Client: The target is a bacterial acetyltransferase of the GNAT family, possibly one domain of a longer protein. The binder is an antibody Fv.
Target sequence: MNIQPLAAPAPAFLAPLVVASEAEGFRFLRRLVREWEIGAGRFAGPGEILLGVVDGPAWVAIGGLTADPYSTEDGLGRLRHVYVRPDARRSGVGRMLVEALEARARPQFATLALRTDSEPAARFYEALGYRRLPPGGTATHRRDLSFGANR
Starting design, VH then VL: VH: EVQLVESGGGVVQPGGSLRLSCVASGFTVSDDVVNWVRQAPGKGLEWVAFVFGRLDTKYYAESVRGRFTISRDDSKNTVFLQMDSLRPEDTAIYYCAKAYWYNINGSITVYLDHWGQGTLVTVSS VL: QSALTQPASVSGSPGQSITISCTGTSSNIERSNAISWYRQHPGEAPKAIIFDVSKRPSGISNRFSGSKFGNTASLTISGLQAEDEADYYCAALDLSYKWLFGGGTKVTVL

Co-folded model of the target and the binder:
């Protein structure tokens, strides 16, 4: 399995990942594909990228990195649209993907933020060194990359 | 040289079972996409199933879902098709086919670049 | 019934060009570039002649060309020769990772 950028996602190979995410009650991957098809949401700003993990022809995980649209803080990026196919979750794919996004975040972003309402996802990010934030903001978790990229 | 050799075909009664084998050489089955494609006598090609990747991802045609199981033994570089609850309409030559695949910046190419000789399965009373 | 529609037969004289159509849907033809064509001579396994809509595998004559418009893919054989007499199948990997084959077209060289 390896990590690859999605400069222009091939619709034929994202559909099964989208369907798997919808079976778990998530809608954001369908929205991402629709925005991509109409020319929006291409992750084209400085330091922005969409990555996936590939197993053969199939994308088994996807995740995005943008500047944080909710803040004017210098060097703040945001993890967006992170999804790992259920059968890939025991194989370290999620960690591999987030670590690759963090590596790509330098030099543009010193800190990453994210929002999750899922307690399993919250524990996953906390195990990767993300700190849970007080409720009420646009983000639930945050990690300072300049202090340490280590686990 | 890429080669695929199918075996295990034969005559079986309706409701019976059969296991096909596809021995591969010149590539590693766990690193590639391997398909079963069948052709009924005098008819066209019909995709049956494929397996690929380190996660052992499997897809099936609707006509065989729940009755057929694709699997592989990586130590023998071999792909199998377990066929259960066989019906007369399953009568066909069964081909094993390797997919060529290629990925540049998320642009993926997949097509069936190597085929075996096929093995005949006949389901009749 | 095939998910992809092809004519049952097409014929032509030596030296002429013929075109075989393959009509599907948005999810298997229009939005998919994993479209390929296979030639099968009697008693033989199929052989890929076109992939990625319009590309030729190594060793395939440039008399074979492919294209796509909307939900229809097309195979054109120019300079028709006796060896081109065979069955031709289109195939597509749709957005849900299902391979679909056309019903096949018998090409006759007159």
């Amino acid at each position: 399995m390896n990590i690859q950028p999605l400069a222009a996602p091939a619709p034929a190979f994202l559909a099964p990942l989208v369907v798997a995410s919808e079976a778990e009650g998530f809608r954001f991957l369908r929205r991402l594909v629709r925005e991509w098809e109409i020319g929006a949401g291409r992750f084209a700003g400085p330091g922005e990228i969409l990555l996936g993990v590939v197993d053969g022809p199939a994308w088994v995980a996807i995740g995005g990195l943008t500047a944080d649209p909710y803040s004017t803080e210098d060097g703040l990026g945001r993890l967006r649209h992170v999804y790992v196919r259920p059968d890939a979750r025991r194989s370290g794919v999620g960690r591999m993907l987030v670590e690759a996004l963090e590596a790509r975040a330098r030099p543009q972003f010193a800190t990453l933020a994210l929002r999750t309402d899922s307690e399993p996802a919250a524990r996953f990010y906390e195990a990767l060194g993300y700190r849970r934030l007080p409720p009420g903001g646009t983000a639930t978790h945050r990690r300072d990359l300049s202090f340490g990229a280590n686990r | 040289e890429v080669q695929l050799v199918e075996s295990g075909g034969g005559v079986v009664q309706p409701g019976g079972s059969l296991r096909l084998s596809c021995v591969a050489s010149g590539f590693t089955v766990s690193d590639d996409v391997v398909n079963w494609v069948r052709q009924a006598p005098g008819k066209g090609l019909e995709w049956v199933a494929f397996v690929f990747g380190r996660l052992d991802t499997k897809y099936y045609a609707e006509s065989v879902r729940g009755r057929f199981t694709i699997s592989r033994d990586d130590s023998k570089n071999t792909v199998f098709l377990q066929m259960d609850s066989l019906r007369p309409e399953d009568t066909a030559i069964y081909y094993c086919a390797k997919a060529y695949w290629y990925n540049i910046n998320g642009s993926i190419t997949v097509y069936l670049d190597h085929w075996g000789q096929g093995t005949l399965v006949t389901v009749s009373s | 019934q095939s998910a992809l529609t092809q004519p049952a037969s097409v014929s032509g004289s030596p030296g002429q060009s013929i075109t075989i159509s393959c009509t599907g849907t948005s999810s298997n033809i229009e939005r998919s570039n994993a479209i390929s064509w296979y030639r099968q001579h009697p008693g033989e396994a199929p052989k890929a002649i076109i992939f990625d809509v319009s590309k030729r595998p190594s060793g395939i004559s440039n008399r074979f060309s492919g294209s796509k418009f909307g939900n229809t893919a097309s195979l054109t054989i120019s300079g028709l020769q006796a060896e081109d007499e065979a069955d031709y199948y289109c195939a597509a990997l749709d957005l849900s990772y299902k391979w679909l084959f056309g019903g096949g077209t018998k090409v006759t060289v007159l």
Where on the target does the antibody sit?

Consultant: It sits on a patch built from the target's N-terminal stretch (M1, Q4, F13, P16), the strand and loop from V54 to V60, and the helix residues E37 and A88. In the heavy chain, H:V33, H:F52, H:W101 and H:I108 pack around the target's P57, H:L55 reaches M1, D55, V60 and A88, and H:T57 hydrogen-bonds to R85. In the light chain, L:L93 and L:Y97 cover F13, and L:R31 forms a salt bridge with E37. Residue numbers simply count along each chain. The structures are predicted, and the binding calls are computed from them, not measured.

Client: Start with CDR-L3. Does L:Y97V strengthen the binding of the binder to the target?

Consultant: No, predicted binding stays about the same, so the incumbent is still the starting design. L:Y97 packs on the target's F13, P16, P57 and A58, and its side chain hydrogen-bonds to the backbone of F13 and P57. Valine keeps only the P16 contact. That is a lot to lose for so little change, and the contacts don't explain it; H:N103 picking up V54 may compensate in part.

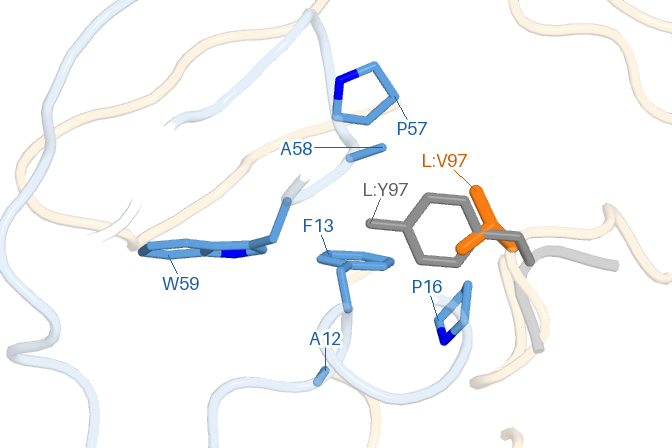
Close-up of L:Y97V, with the old side chain in gray, the new one in orange and target residues A12, F13, P16, P57, A58 and W59 in blue. The close-ups each come from a single predicted structure, whose polar contacts are dashed; the text counts only contacts that most of the models share.

Client: Now CDR-L1. Is the L:R31H mutant likely to gain or lose affinity for the target?

Consultant: Likely to lose affinity, by the prediction, so the incumbent stands. L:R31 pairs its positive charge with the target's negative E37. The model cannot place histidine there with any confidence. Histidine is mostly uncharged at neutral pH, so a weakened charge pairing is the probable reason.

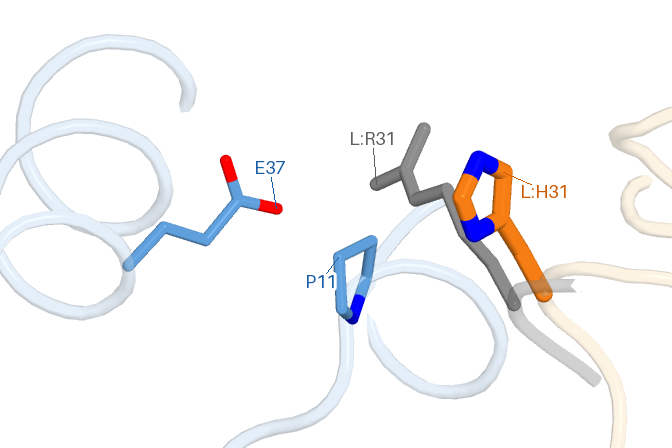
Close-up of L:R31H, with target residues P11 and E37.

Client: Next, a double mutant: H:R54H in CDR-H2 with L:L93M in CDR-L3. Does the pair leave the binding affinity intact?

Consultant: No, predicted affinity drops, and neither substitution is kept. At H:54 the contact survives, because the hydrogen bond to the target's D55 comes from the binder's backbone in both versions. At L:93, leucine packs on F13, while methionine only grazes it. The salt bridge between L:R31 and E37 also disappears. Those light-chain losses probably matter, but the pair was modelled together, so the blame can't be assigned.

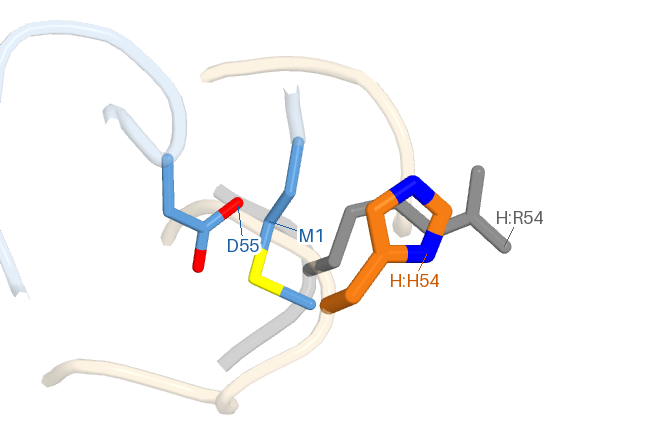
Close-up of H:R54H, with target residues M1 and D55.

Client: Take H:54 alone, then. Does H:R54N strengthen the binding?

Consultant: No, binding is predicted to stay about the same, and the incumbent keeps its arginine. The backbone hydrogen bond to the target's D55 is there before and after. Since the side chain doesn't make that bond, swapping a charged residue for a smaller polar one plausibly costs little.

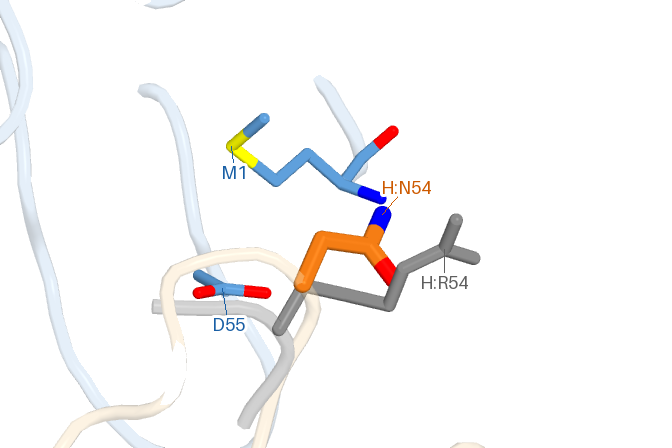
Close-up of H:R54N, with target residues M1 and D55.

Client: Back to L:97, this time with a charge. Is L:Y97K likely to gain or lose affinity?

Consultant: Likely to lose affinity, and the predicted loss is large, so tyrosine stays in the incumbent. Tyrosine lies among the target's F13, P16, P57 and A58. Lysine finds no dependable position there. A positive charge set against a mostly nonpolar surface is the likely problem, whereas uncharged valine was tolerated at the same position.

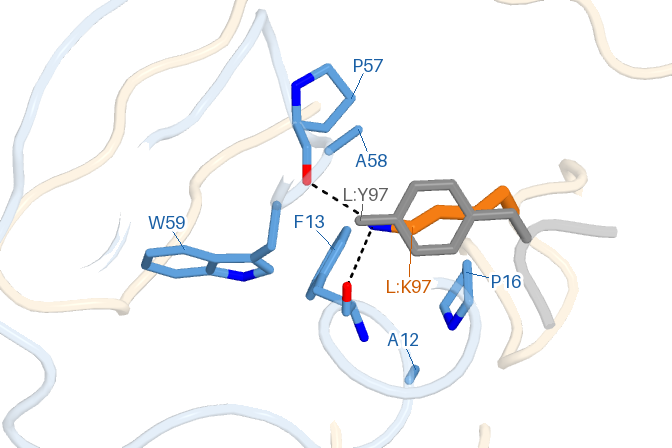
Close-up of L:Y97K, with target residues A12, F13, P16, P57, A58 and W59.

Client: Another pair: H:L55Y in CDR-H2 and L:S32N in CDR-L1. Does it leave affinity intact?

Consultant: No, affinity is predicted to drop sharply, and the incumbent is unchanged. H:L55 packs on the target's M1, D55, V60 and A88, and its backbone hydrogen-bonds to D55. With tyrosine, the model no longer gives a trustworthy placement. L:S32 had no lasting contact to lose, so the bulkier, more polar tyrosine is the likelier culprit, though the pair doesn't prove it.

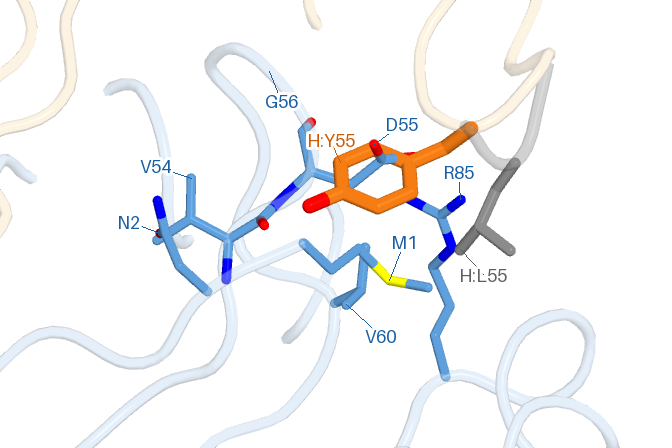
Close-up of H:L55Y laid onto the earlier design's pose, with target residues M1, N2, V54, D55, G56, V60 and R85.

Client: Turn to CDR-H3. Does H:N103F strengthen the binding?

Consultant: Yes, it is predicted to strengthen binding, and H:F103 joins the incumbent. Asparagine packs only on the target's Q4. Phenylalanine keeps Q4 and adds V54, P57 and W59. A large aromatic side chain probably suits this neighborhood because it can cover more nonpolar surface than a small polar one.

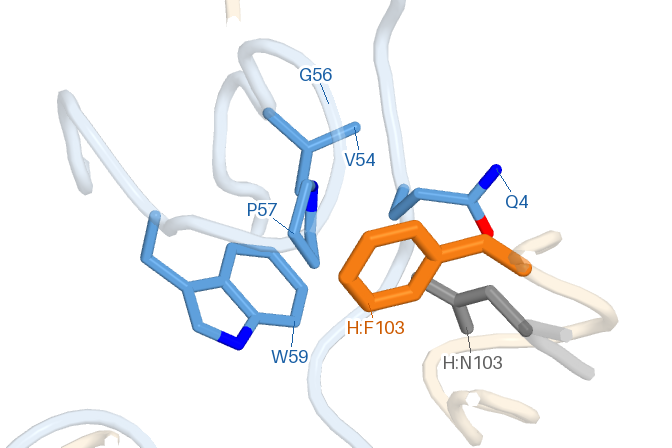
Close-up of H:N103F, with target residues Q4, V54, G56, P57 and W59.

Client: On that background, consider H:G53H in CDR-H2 together with L:Y97L. Is this mutant likely to gain or lose affinity?

Consultant: Likely to lose affinity, with a large predicted drop, so both original residues stay. H:G53 makes only a slight contact with the target's D55. L:Y97 now packs on F13, P57 and A58 and hydrogen-bonds to the backbone of P57. Neither replacement is confidently placed. Histidine is far bulkier than glycine, which may be the trouble, but the double substitution leaves that open.

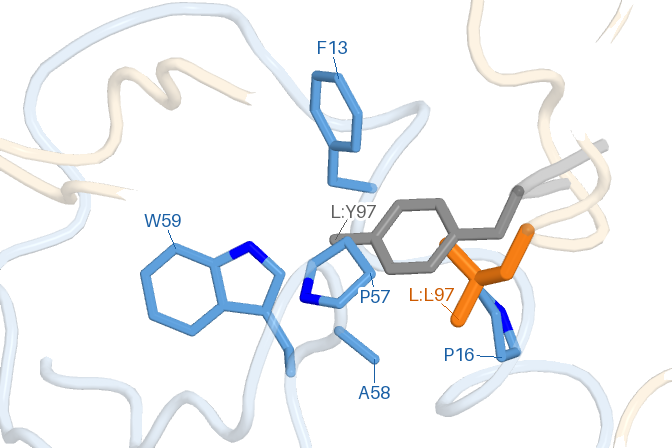
Close-up of L:Y97L, with target residues F13, P16, P57, A58 and W59.

Client: Does H:I104L, in CDR-H3, leave the binding affinity intact?

Consultant: Yes, affinity is predicted to hold, but with no gain the incumbent keeps isoleucine. H:I104 has only a faint contact with the target's Q4, and leucine has no steady one. The two side chains match in size and polarity, so a small effect is reasonable. L:L95 also loses its packing on F13, without a visible penalty.

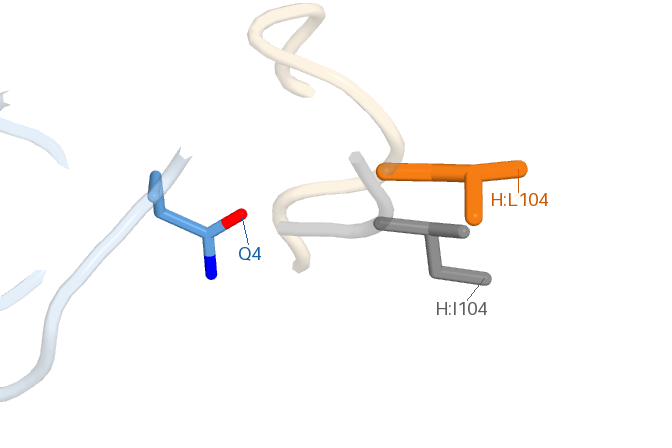
Close-up of H:I104L, with target residue Q4.

Client: Two light-chain substitutions together: L:A34V in CDR-L1 and L:Y97F in CDR-L3. Do they strengthen the binding?

Consultant: Yes, the pair is predicted to strengthen it, and both enter the incumbent. L:A34 hardly meets the target's F13, while the larger valine packs on it. L:F97 gives up tyrosine's hydrogen bond to the backbone of P57 but packs on F13, P16, P57 and A58. More nonpolar cover around F13 is the probable benefit. How much each substitution contributes is unknown.

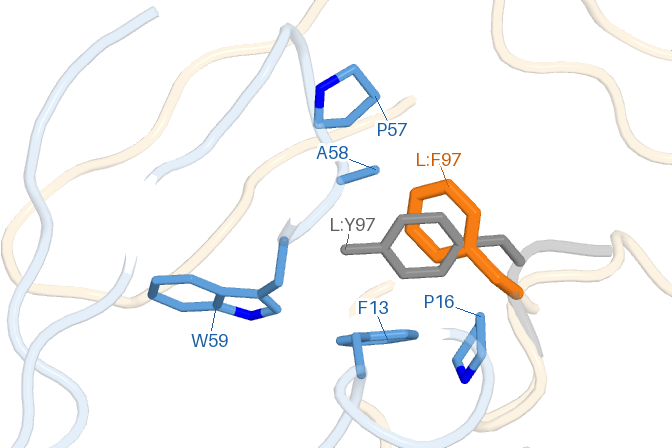
Close-up of L:Y97F, with target residues F13, P16, P57, A58 and W59.

Client: Now charges at two positions: H:L55K and L:R31E. Is the mutant likely to gain or lose affinity?

Consultant: Likely to lose affinity, again by a wide predicted margin, so neither is kept. H:L55 holds its packing on the target's M1, D55, V60 and A88, and L:R31 its salt bridge with E37. Neither new residue settles into a reliable position. Glutamate would put a negative charge near a negative one, and lysine would bring a charge into a largely nonpolar contact. Either could do the damage, and the pair can't say which.

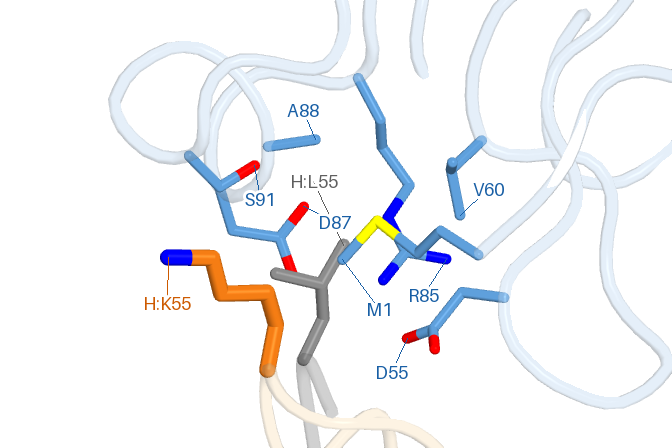
Close-up of H:L55K laid onto the earlier design's pose, with target residues M1, D55, V60, R85, D87, A88 and S91.

Client: Does H:F52Y in CDR-H2, paired with L:L95F in CDR-L3, leave affinity intact?

Consultant: No, affinity is predicted to fall steeply, and the incumbent stands. H:F52 packs on the target's P57 and A58, and L:L95 on F13. Both replacements lose a confident placement. Tyrosine adds a polar group and phenylalanine adds bulk, so either might disturb a close fit, but the contacts don't separate them.

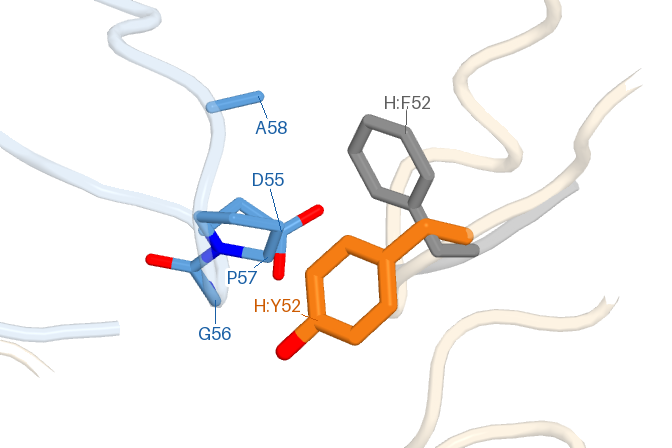
Close-up of H:F52Y, with target residues D55, G56, P57 and A58.

Client: Does H:I108L, in CDR-H3, strengthen the binding?

Consultant: Yes, binding is predicted to strengthen, and H:L108 is carried forward. Isoleucine and leucine both pack on the target's F13 and P57, so the direct contacts look the same. The recorded difference is nearby, where the backbone of H:F103 gains a hydrogen bond to Q4. That may account for the improvement.

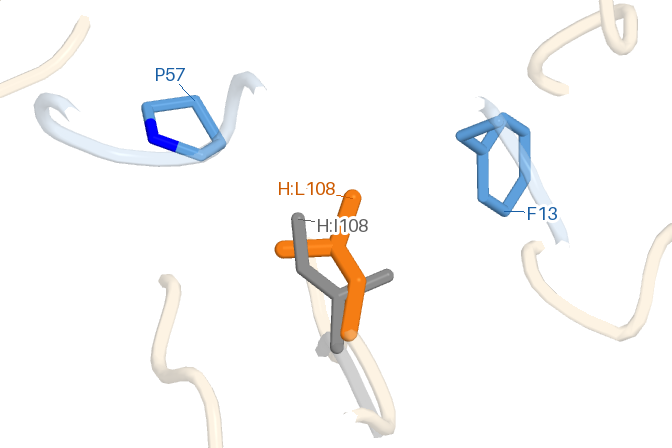
Close-up of H:I108L, with target residues F13 and P57.

Client: Return to L:93 with a single substitution. Is L:L93Y likely to gain or lose affinity?

Consultant: Likely to lose affinity, and the predicted loss is large, so leucine remains. L:L93 packs on the target's F13, whereas tyrosine packs on P57 instead. H:F52 gains D55 and G56, but the backbone hydrogen bonds to Q4 from H:F103, H:N105 and H:G106 all vanish. The larger side chain probably disturbs the interface well beyond its own position.

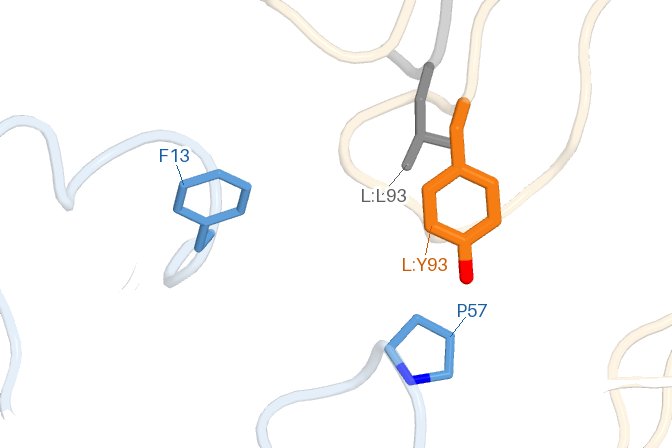
Close-up of L:L93Y, with target residues F13 and P57.

Client: And L:F97L, now tested alone. Does it leave affinity intact?

Consultant: Yes, affinity is predicted to stay about level, and the incumbent keeps phenylalanine. Leucine still packs on the target's F13, P16 and A58 and loses only P57. It is smaller but equally nonpolar, which probably explains the tolerance. It also hints that H:G53H did much of the harm in the earlier pair, although the background has changed since.

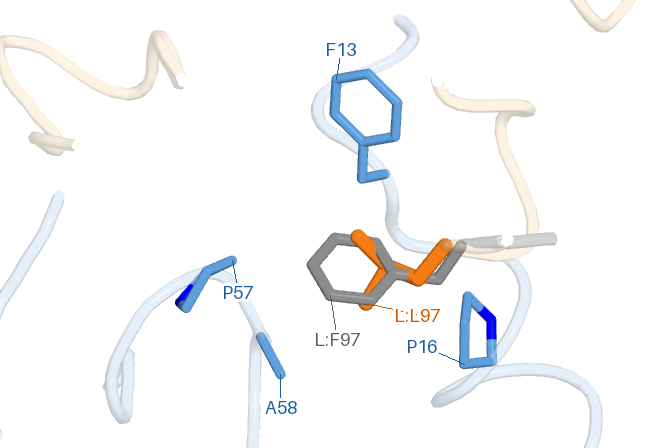
Close-up of L:F97L, with target residues F13, P16, P57 and A58.

Client: One more pair: H:I104V in CDR-H3 and L:L93I in CDR-L3. Does it strengthen the binding?

Consultant: No, binding is predicted to get weaker, and neither is adopted. H:V104 touches the target's Q4 as faintly as isoleucine did, and L:I93 still packs on F13. L:L95 loses its packing on F13, but the same loss came with H:I104L at no predicted cost. The contacts therefore don't fully explain the drop.

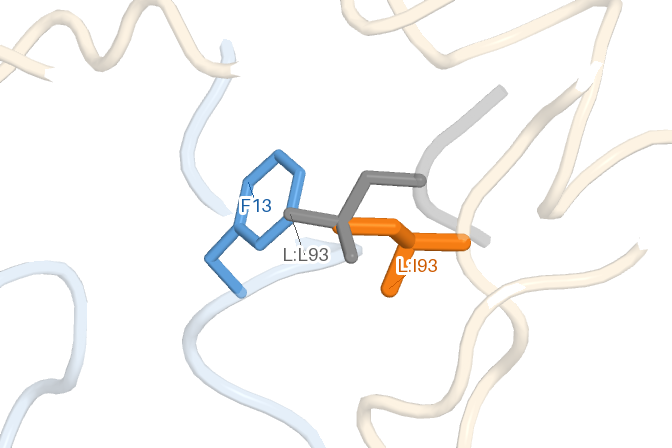
Close-up of L:L93I, with target residue F13.

Client: Which design ends up best?

Consultant: The incumbent carrying H:N103F, H:I108L, L:A34V and L:Y97F, which is predicted to bind far better than the starting design. Its modelled interface is confident, though real binding remains untested.
Final design, VH then VL: VH: EVQLVESGGGVVQPGGSLRLSCVASGFTVSDDVVNWVRQAPGKGLEWVAFVFGRLDTKYYAESVRGRFTISRDDSKNTVFLQMDSLRPEDTAIYYCAKAYWYFINGSLTVYLDHWGQGTLVTVSS VL: QSALTQPASVSGSPGQSITISCTGTSSNIERSNVISWYRQHPGEAPKAIIFDVSKRPSGISNRFSGSKFGNTASLTISGLQAEDEADYYCAALDLSFKWLFGGGTKVTVL

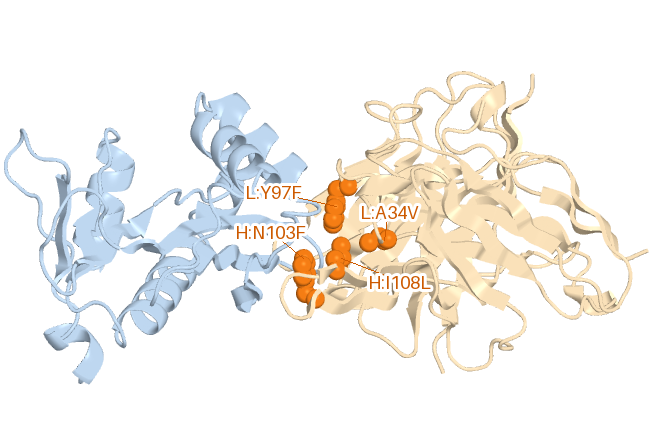
The whole final complex, with the target in pale blue, the binder in pale orange and the side chains that differ from the start as orange spheres.

Client: So what does this target want from a binder?

Consultant: The predictions favor nonpolar side chains around the target's F13 and P57, with a few polar anchors at the edge. H:103 favors a large aromatic that spans Q4, V54, P57 and W59. H:108 favors leucine over isoleucine. L:97 accepts phenylalanine, tyrosine, valine or leucine, though leucine failed once alongside H:G53H; lysine is the one to avoid. Valine at L:34 looks helpful, but it was only tried together with L:Y97F.

Leucine is the safest choice at L:93: tyrosine alone is predicted to be much worse, and methionine and isoleucine each appeared in weaker pairs. Keep leucine at H:55 and phenylalanine at H:52, with the caution that their replacements were only tested in pairs. The same doubt covers H:G53 and L:L95.

For the polar anchors, keep arginine at L:31 opposite E37, since histidine alone is predicted to weaken binding. H:54 is more forgiving, because its bond to D55 comes from the backbone and asparagine is tolerated. H:104 has little contact and, on its own, accepts leucine. Above all, avoid placing charge or extra bulk in the nonpolar contacts without checking that the model still places the side chain confidently.